Side-chain recognition between a minibinder and the transcriptional regulator MntR

Target, MntR: MIHESGEDYLETILLLQNETGSVRSIDIARKLGYTKASISRAMSILKKSEYIVIDGEGQIILTEKGLHKAKDVYERHQLITTYLVSALGVSMETASEDACRIEHVISEESFEKIKKYVNSL

Starting minibinder, 76 residues: QRLTYEQQELAGMFDILLTAARNLMKRKGLDTPANRRALARLERQADAAKRAGDVERMKQVVYALVRFIDRLKAAQ

Predicted complex (target, then binder):
């Protein structure tokens, strides 16, 4: 089990990997605006929990476990953002920002209702 | 194809909204040739905007999909 911030890191690693093809700690720090100390501690936790490996060149690579978790978190983001835009008329920028705050704390029950609603609009 | 963070978000929204539109058309009995053509055009616009990496065009297609869905809802 990982905390809210661990989910943010995994999601960010996935999206940066898709964007640039490689991910280092500095890339994550720039994207999230976190301190070097926070990034180092977070990567250590994720590595210990087997969500990532770090190669000899310092590249951060999602394991199969890490990839699965990152995709699950990103699905929550996508469905919540789409719900806010399509059902409630929230602007795209605001919806994305709010989804980032909501996706980690929403109950499974509430998320499944949102997912069903969005998929059945 | 390498997509920025924002482009990835918009591309995922295309997939969700296209699926929702198809489901709504079936559920409301609106799976007509005209609606299928309109949705196919939106899908092509989404693909073209994504290939161009044009974030503003991608946003415009997201809003067009939302408007299309709203029209389907209003149709009965």
């Amino acid at each position: 089990m990982i905390h809210e911030s661990g989910e943010d890191y995994l999601e960010t690693i996935l999206l940066l990997q898709n964007e640039t093809g490689s991910v280092r700690s500095i890339d994550i720090a720039r994207k999230l605006g976190y301190t070097k100390a926070s990034i180092s501690r977070a990567m250590s936790i994720l590595k210990k929990s087997e969500y990532i490996v770090i190669d000899g060149e310092g590249q951060i690579i999602l394991t199969e476990k890490g990839l699965h978790k990152a995709k699950d978190v990103y699905e929550r983001h996508q469905l919540i953002t789409t719900y806010l835009v399509s059902a409630l008329g929230v602007s795209m920028e605001t919806a994305s920002e709010d989804a980032c705050r909501i996706e980690h704390v929403i109950s499974e029950e509430s998320f499944e209702k949102i997912k069903k609603y969005v998929n059945s609009l | 194809q390498r997509l920025t963070y924002e482009q990835q978000e918009l591309a995922g929204m295309f997939d969700i909204l296209l699926t929702a539109a198809r489901n709504l058309m079936k559920r409301k009995g609106l799976d007509t040739p005209a609606n299928r053509r309109a949705l196919a055009r939106l899908e092509r616009q989404a693909d073209a905007a994504k290939r161009a990496g044009d974030v503003e065009r991608m946003k415009q297609v997201v809003y067009a999909l939302v408007r299309f869905i709203d029209r389907l809802k209003a149709a009965q």

The site on MntR was largely helical. At one end, target L15, N18, E19, T20 and K31 met the binder's opening loop and the start of its first helix. In the middle, the polar target residues Y74, H77, Q78 and S96 lay beside a more hydrophobic surface around V85 and M92. At the far end, the target's last residue, L121, touched the binder's first and third helices. All structures and binding effects here were computed, and experiments might show otherwise.

Trial 1. In predicted binding, the variant carrying Q8Y and V66Y was greatly impaired relative to the starting design. Binder Q8, in the first helix, had hydrogen-bonded to target N18 and the backbone of L15, while binder V66, in the third, had rested against target S86. The variant could not be placed reliably on the target. Either aromatic ring may have been too bulky, but the trial did not separate them.

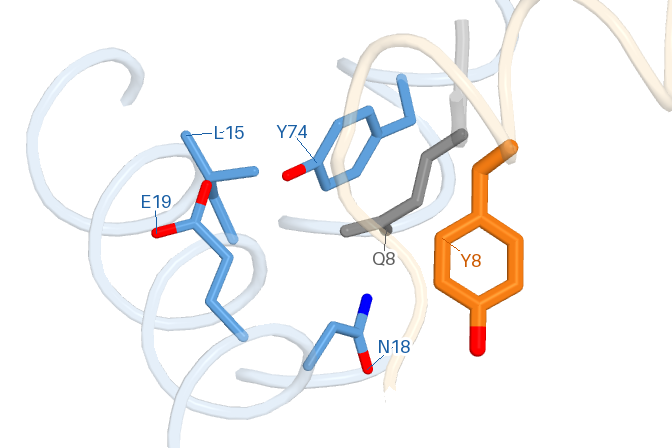
Q8Y is shown with the old side chain in gray, the new one in orange, and target L15, N18, E19 and Y74 in blue. Throughout, dashed lines are the polar contacts of just the one model drawn; only those that persist from model to model count as bonds in the text.

Trial 2. The binder was altered by E9A and L17R, and its modelled grip was thereby much loosened. In the first helix, binder E9 had hydrogen-bonded to target H77 and S96, and binder L17 had lain against target T82. No dependable bound arrangement emerged. Alanine cannot replace a carboxylate's hydrogen bonds, and arginine brings charge to a packing position, so either change could have been responsible.

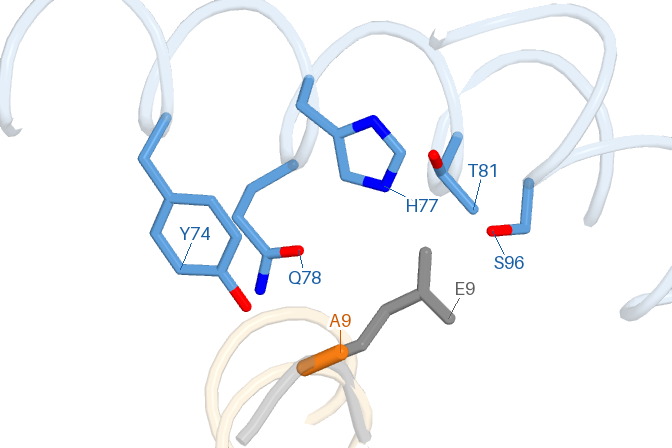
E9A, laid onto the earlier design's pose, is shown with target Y74, H77, Q78, T81 and S96.

Trial 3. Introducing T4K into the binder's opening loop lowered its predicted affinity. The threonine had only grazed target E19, and the lysine found no lasting partner. Nearby, binder R2, Y5 and Q8 lost their packing against target E19, K31 and N18, respectively. The cost therefore seemed to come from unsettling the neighbouring residues.

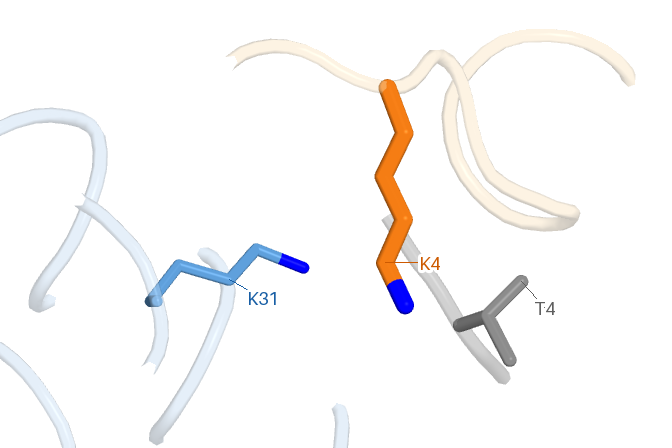
T4K is shown near target K31, with the old binder laid onto the new pose.

Trial 4. Computed binding of the Q8F variant was severely impaired. The phenylalanine lay against target L15 and Y74, but the glutamine's hydrogen bonds, including those to target N18 and the L15 backbone, were gone. An amide can both donate and accept such bonds, and extra hydrophobic surface was apparently a poor substitute.

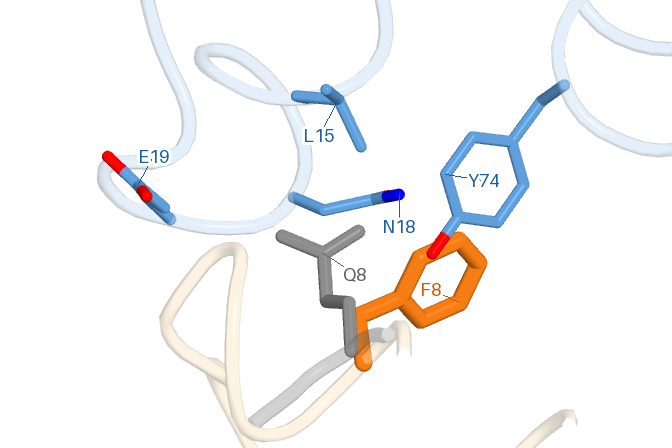
Q8F is shown among target L15, N18, E19 and Y74.

Trial 5. The binder's opening loop was altered by R2K and T4K, which loosened its predicted grip. Binder R2 had leaned on target E19 and T20, whereas K2 held no stable contact, and K4 only brushed the target. Binder Q8 again lost its packing against target N18, although binder M13 gained a contact with target T82. Since T4K had been unfavorable alone, it may have accounted for this result too.

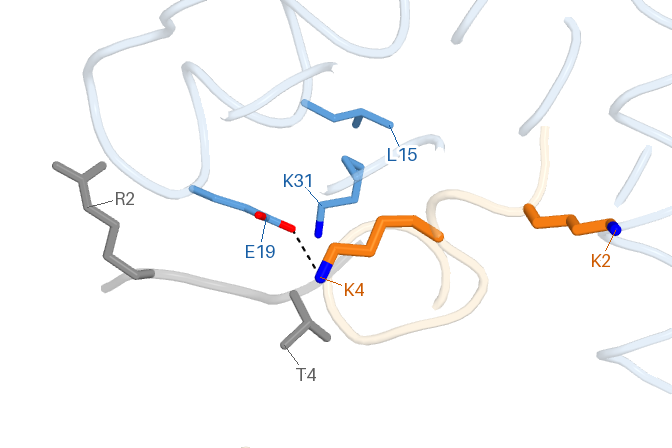
R2K and T4K are shown with target L15, E19 and K31, the old binder laid onto the new pose.

Trial 6. Introducing E9I sharply lowered the binder's expected affinity. The glutamate had bonded to target H77 and S96 through its side chain, and to target Y74 and Q78 through its backbone. Isoleucine made none of these bonds and merely skimmed target L15, Y74 and H77. A branched hydrocarbon probably left this polar cluster unsatisfied, and new contacts from binder R2 and Y5 did not compensate.

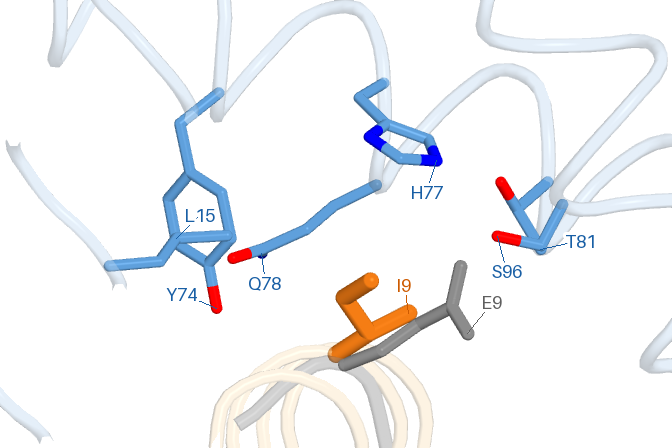
E9I is shown with target L15, Y74, H77, Q78, T81 and S96.

Trial 7. For the variant with V66I and K73R, both in the third helix, predicted binding was improved. Binder I66 met target S86 as the valine had. Binder K73 had packed against target L121, whereas R73 only lightly touched target Y117 and L121, and binder Y63 lost its hydrogen bond to the backbone of target M92. These contacts did not explain the gain, and neither change could be credited alone. Both were carried forward.

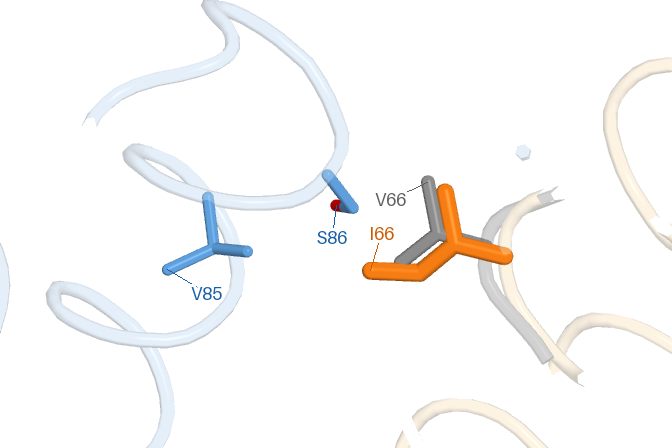
V66I is shown beside target V85 and S86.

Trial 8. The best design so far was altered by Y63V, and its modelled grip was thereby tightened. The tyrosine, in the third helix, had rested on target M92, which the valine scarcely reached. Binder R73 gained a hydrogen bond to target S120, while binder L10, M13 and A20 each lost some packing. Removing the large ring may have let the helices settle differently, though the contacts gave no clear cause. The change was kept.

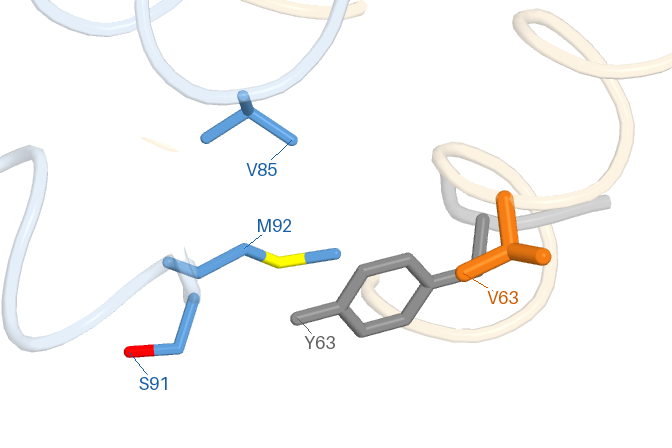
Y63V is shown with target V85, S91 and M92.

Trial 9. Introducing A20P into the first helix greatly lowered the predicted affinity. The alanine had touched target N119 and made a backbone hydrogen bond to target S120. Proline packed against target N119 and L121 but lacked that bond, and the bonds from binder N23 to target N119 and from binder R73 to target S120 also disappeared. Having no amide hydrogen, proline probably distorted the helix where it met the end of the target chain.

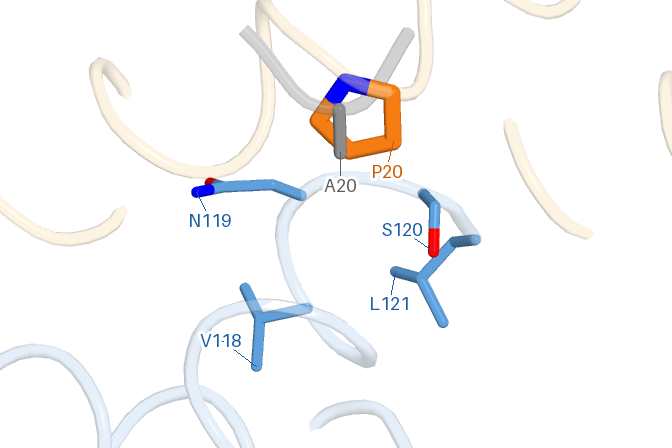
A20P is shown with target V118, N119, S120 and L121.

Trial 10. In computed binding, the variant with E9D and I66G was heavily impaired. Binder D9 lost the glutamate's hydrogen bonds and only grazed target L15, while binder G66 gave up the contact with target S86. Binder I16, A20 and K59 lost packing as the opening loop gained contacts, suggesting a shifted fit. The shorter acid and the helix-weakening glycine were both plausible causes.

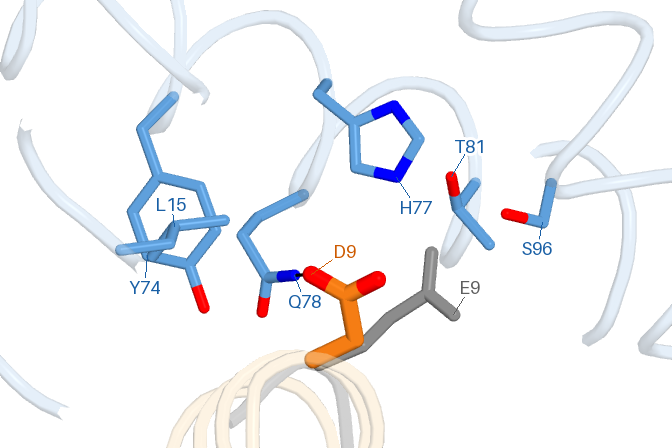
E9D is shown with target L15, Y74, H77, Q78, T81 and S96.

Trial 11. The binder was altered by Q8A, and its predicted hold became far looser. The glutamine had packed against and hydrogen-bonded to target L15 and N18, and with alanine no trustworthy complex was obtained. Because a small side chain fared badly, as the aromatic ones had, the loss of the amide offered a better common explanation than crowding.

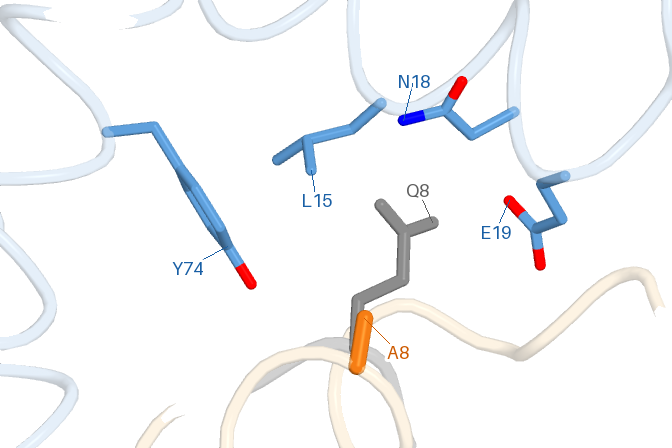
Q8A is shown among target L15, N18, E19 and Y74.

Trial 12. Introducing E9D on its own lowered the modelled affinity by a wide margin. The aspartate still bonded to target H77 and S96 and added a side-chain bond to target Y74, although its backbone bond to target Q78 was lost. So similar a set of contacts did not readily explain so large a penalty. With one methylene fewer, the acid may have reached its partners only in a strained geometry.

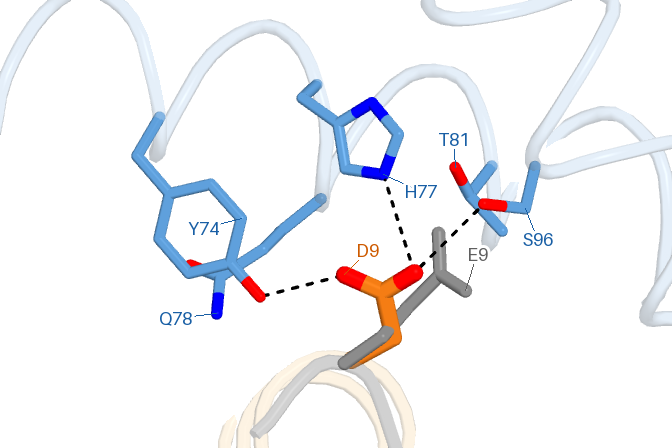
E9D is shown facing target Y74, H77, Q78, T81 and S96.

Trial 13. Predicted binding of the variant with L10P and I66V was improved. Binder P10, in the first helix, made only glancing contact with target M92, as the leucine had, and the restored V66 still met target S86. Elsewhere, binder R2 gained hydrogen bonds to the backbone of target Q17 and N18, and binder Y5 gained one to target T12, while binder R2, I16 and A20 lost some packing. A proline this early in the helix may have reoriented the residues before it, but its effect was not isolated. Both changes entered the best design so far.

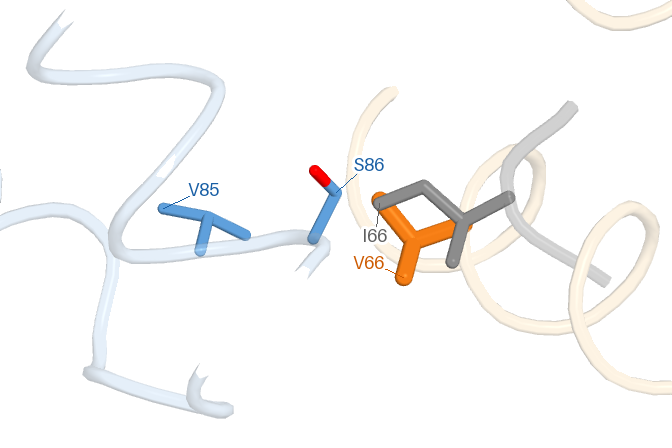
I66V is shown beside target V85 and S86.

Trial 14. The binder's third helix was altered by K59M and V66Y, and the computed grip was much loosened. Binder M59 lay against target M92 as the lysine had. Binder Y66 reached target V85 as well as S86, while binder M13 lost its own contact with target V85. The ring may have displaced that methionine, though V66Y was not tested alone either here or in trial 1.

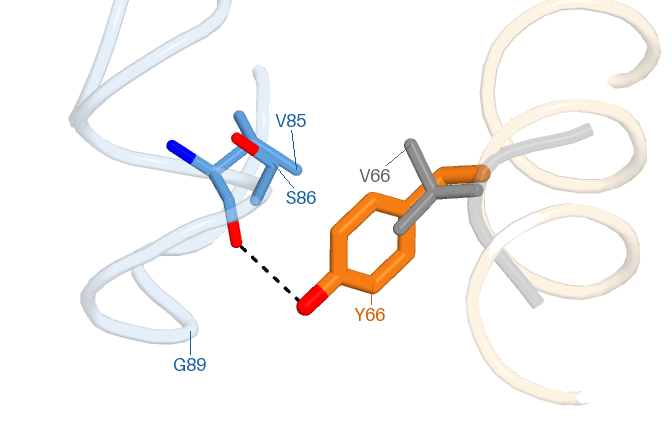
V66Y is shown with target V85, S86 and G89.

Trial 15. Introducing R2K left the predicted affinity about the same. The arginine's hydrogen bonds to the backbone of target Q17 and N18 gave way to faint contacts with target N18, E19 and T20. Such bonds from a loop apparently contributed little, perhaps because water competes for them. The result also pointed to T4K as the likelier cause in trial 5. The design retained R2.

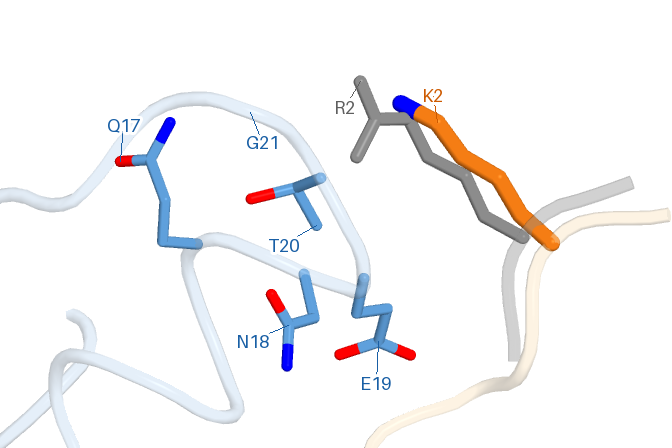
R2K is shown with target Q17, N18, E19, T20 and G21.

Trial 16. In modelled binding, the variant with R2H and Q8E was greatly impaired. Binder H2 only brushed target N18 and E19. Binder E8 kept its packing against target L15 and its backbone bonds to target Y74 and Q78, but lost the side-chain bonds to target N18 and the L15 backbone. Binder R73 also lost a bond to target Y117. A carboxylate cannot donate a hydrogen bond to a backbone carbonyl, which made Q8E the likelier cause, although R2H was not excluded.

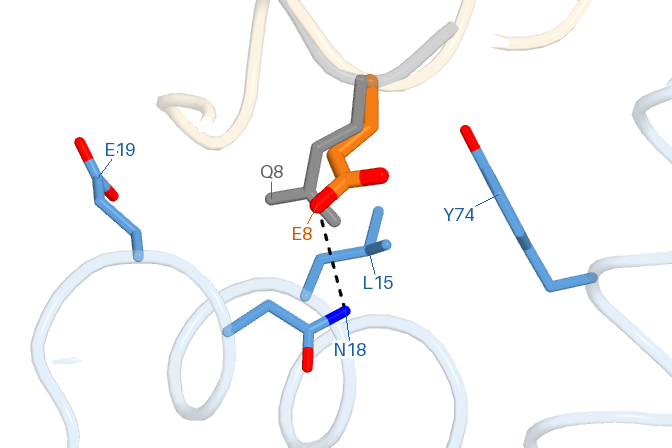
Q8E is shown among target L15, N18, E19 and Y74.

The best design overall came from trial 13. It differed from the start by L10P, Y63V and K73R, position 66 having returned to valine, and it was predicted to bind far better than the starting design.

Final minibinder: QRLTYEQQEPAGMFDILLTAARNLMKRKGLDTPANRRALARLERQADAAKRAGDVERMKQVVVALVRFIDRLRAAQ

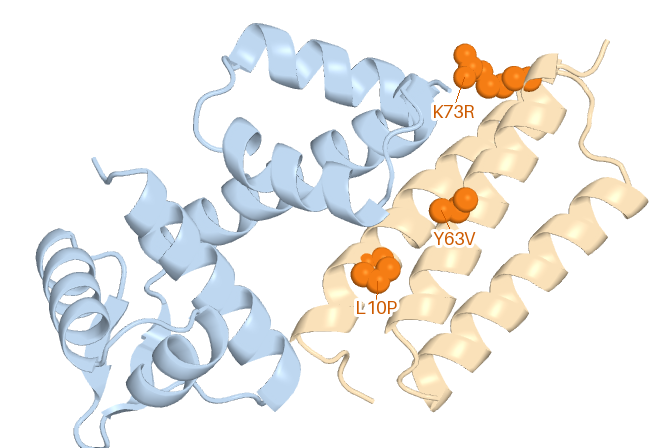
The whole final complex is shown with the target in pale blue, the binder in pale orange, and the side chains that differ from the start as orange spheres.

Against MntR, the predictions favored two precisely matched polar residues in the binder's first helix. These were glutamine at position 8, bonding to target N18 and the L15 backbone, and glutamate at position 9, reaching target H77 and S96. Every variant that replaced either fared far worse, even with a close chemical relative. Hydrophobic packing continued the modelled interface, with binder M13, I16, L17 and V62 over the target surface from Q78 to M92, and binder A20, L24 and I69 around target L121, although most of these positions were never varied.

In the binder's third helix, the predictions favored valine over tyrosine at position 63 and accommodated valine or isoleucine at 66. Arginine at 73 and proline at 10 were each favored as part of a pair of changes, and position 2 accepted arginine or lysine. The predictions argued against lysine at 4 and proline at 20 and, less certainly because other changes accompanied them, against arginine at 17, methionine at 59, and tyrosine or glycine at 66.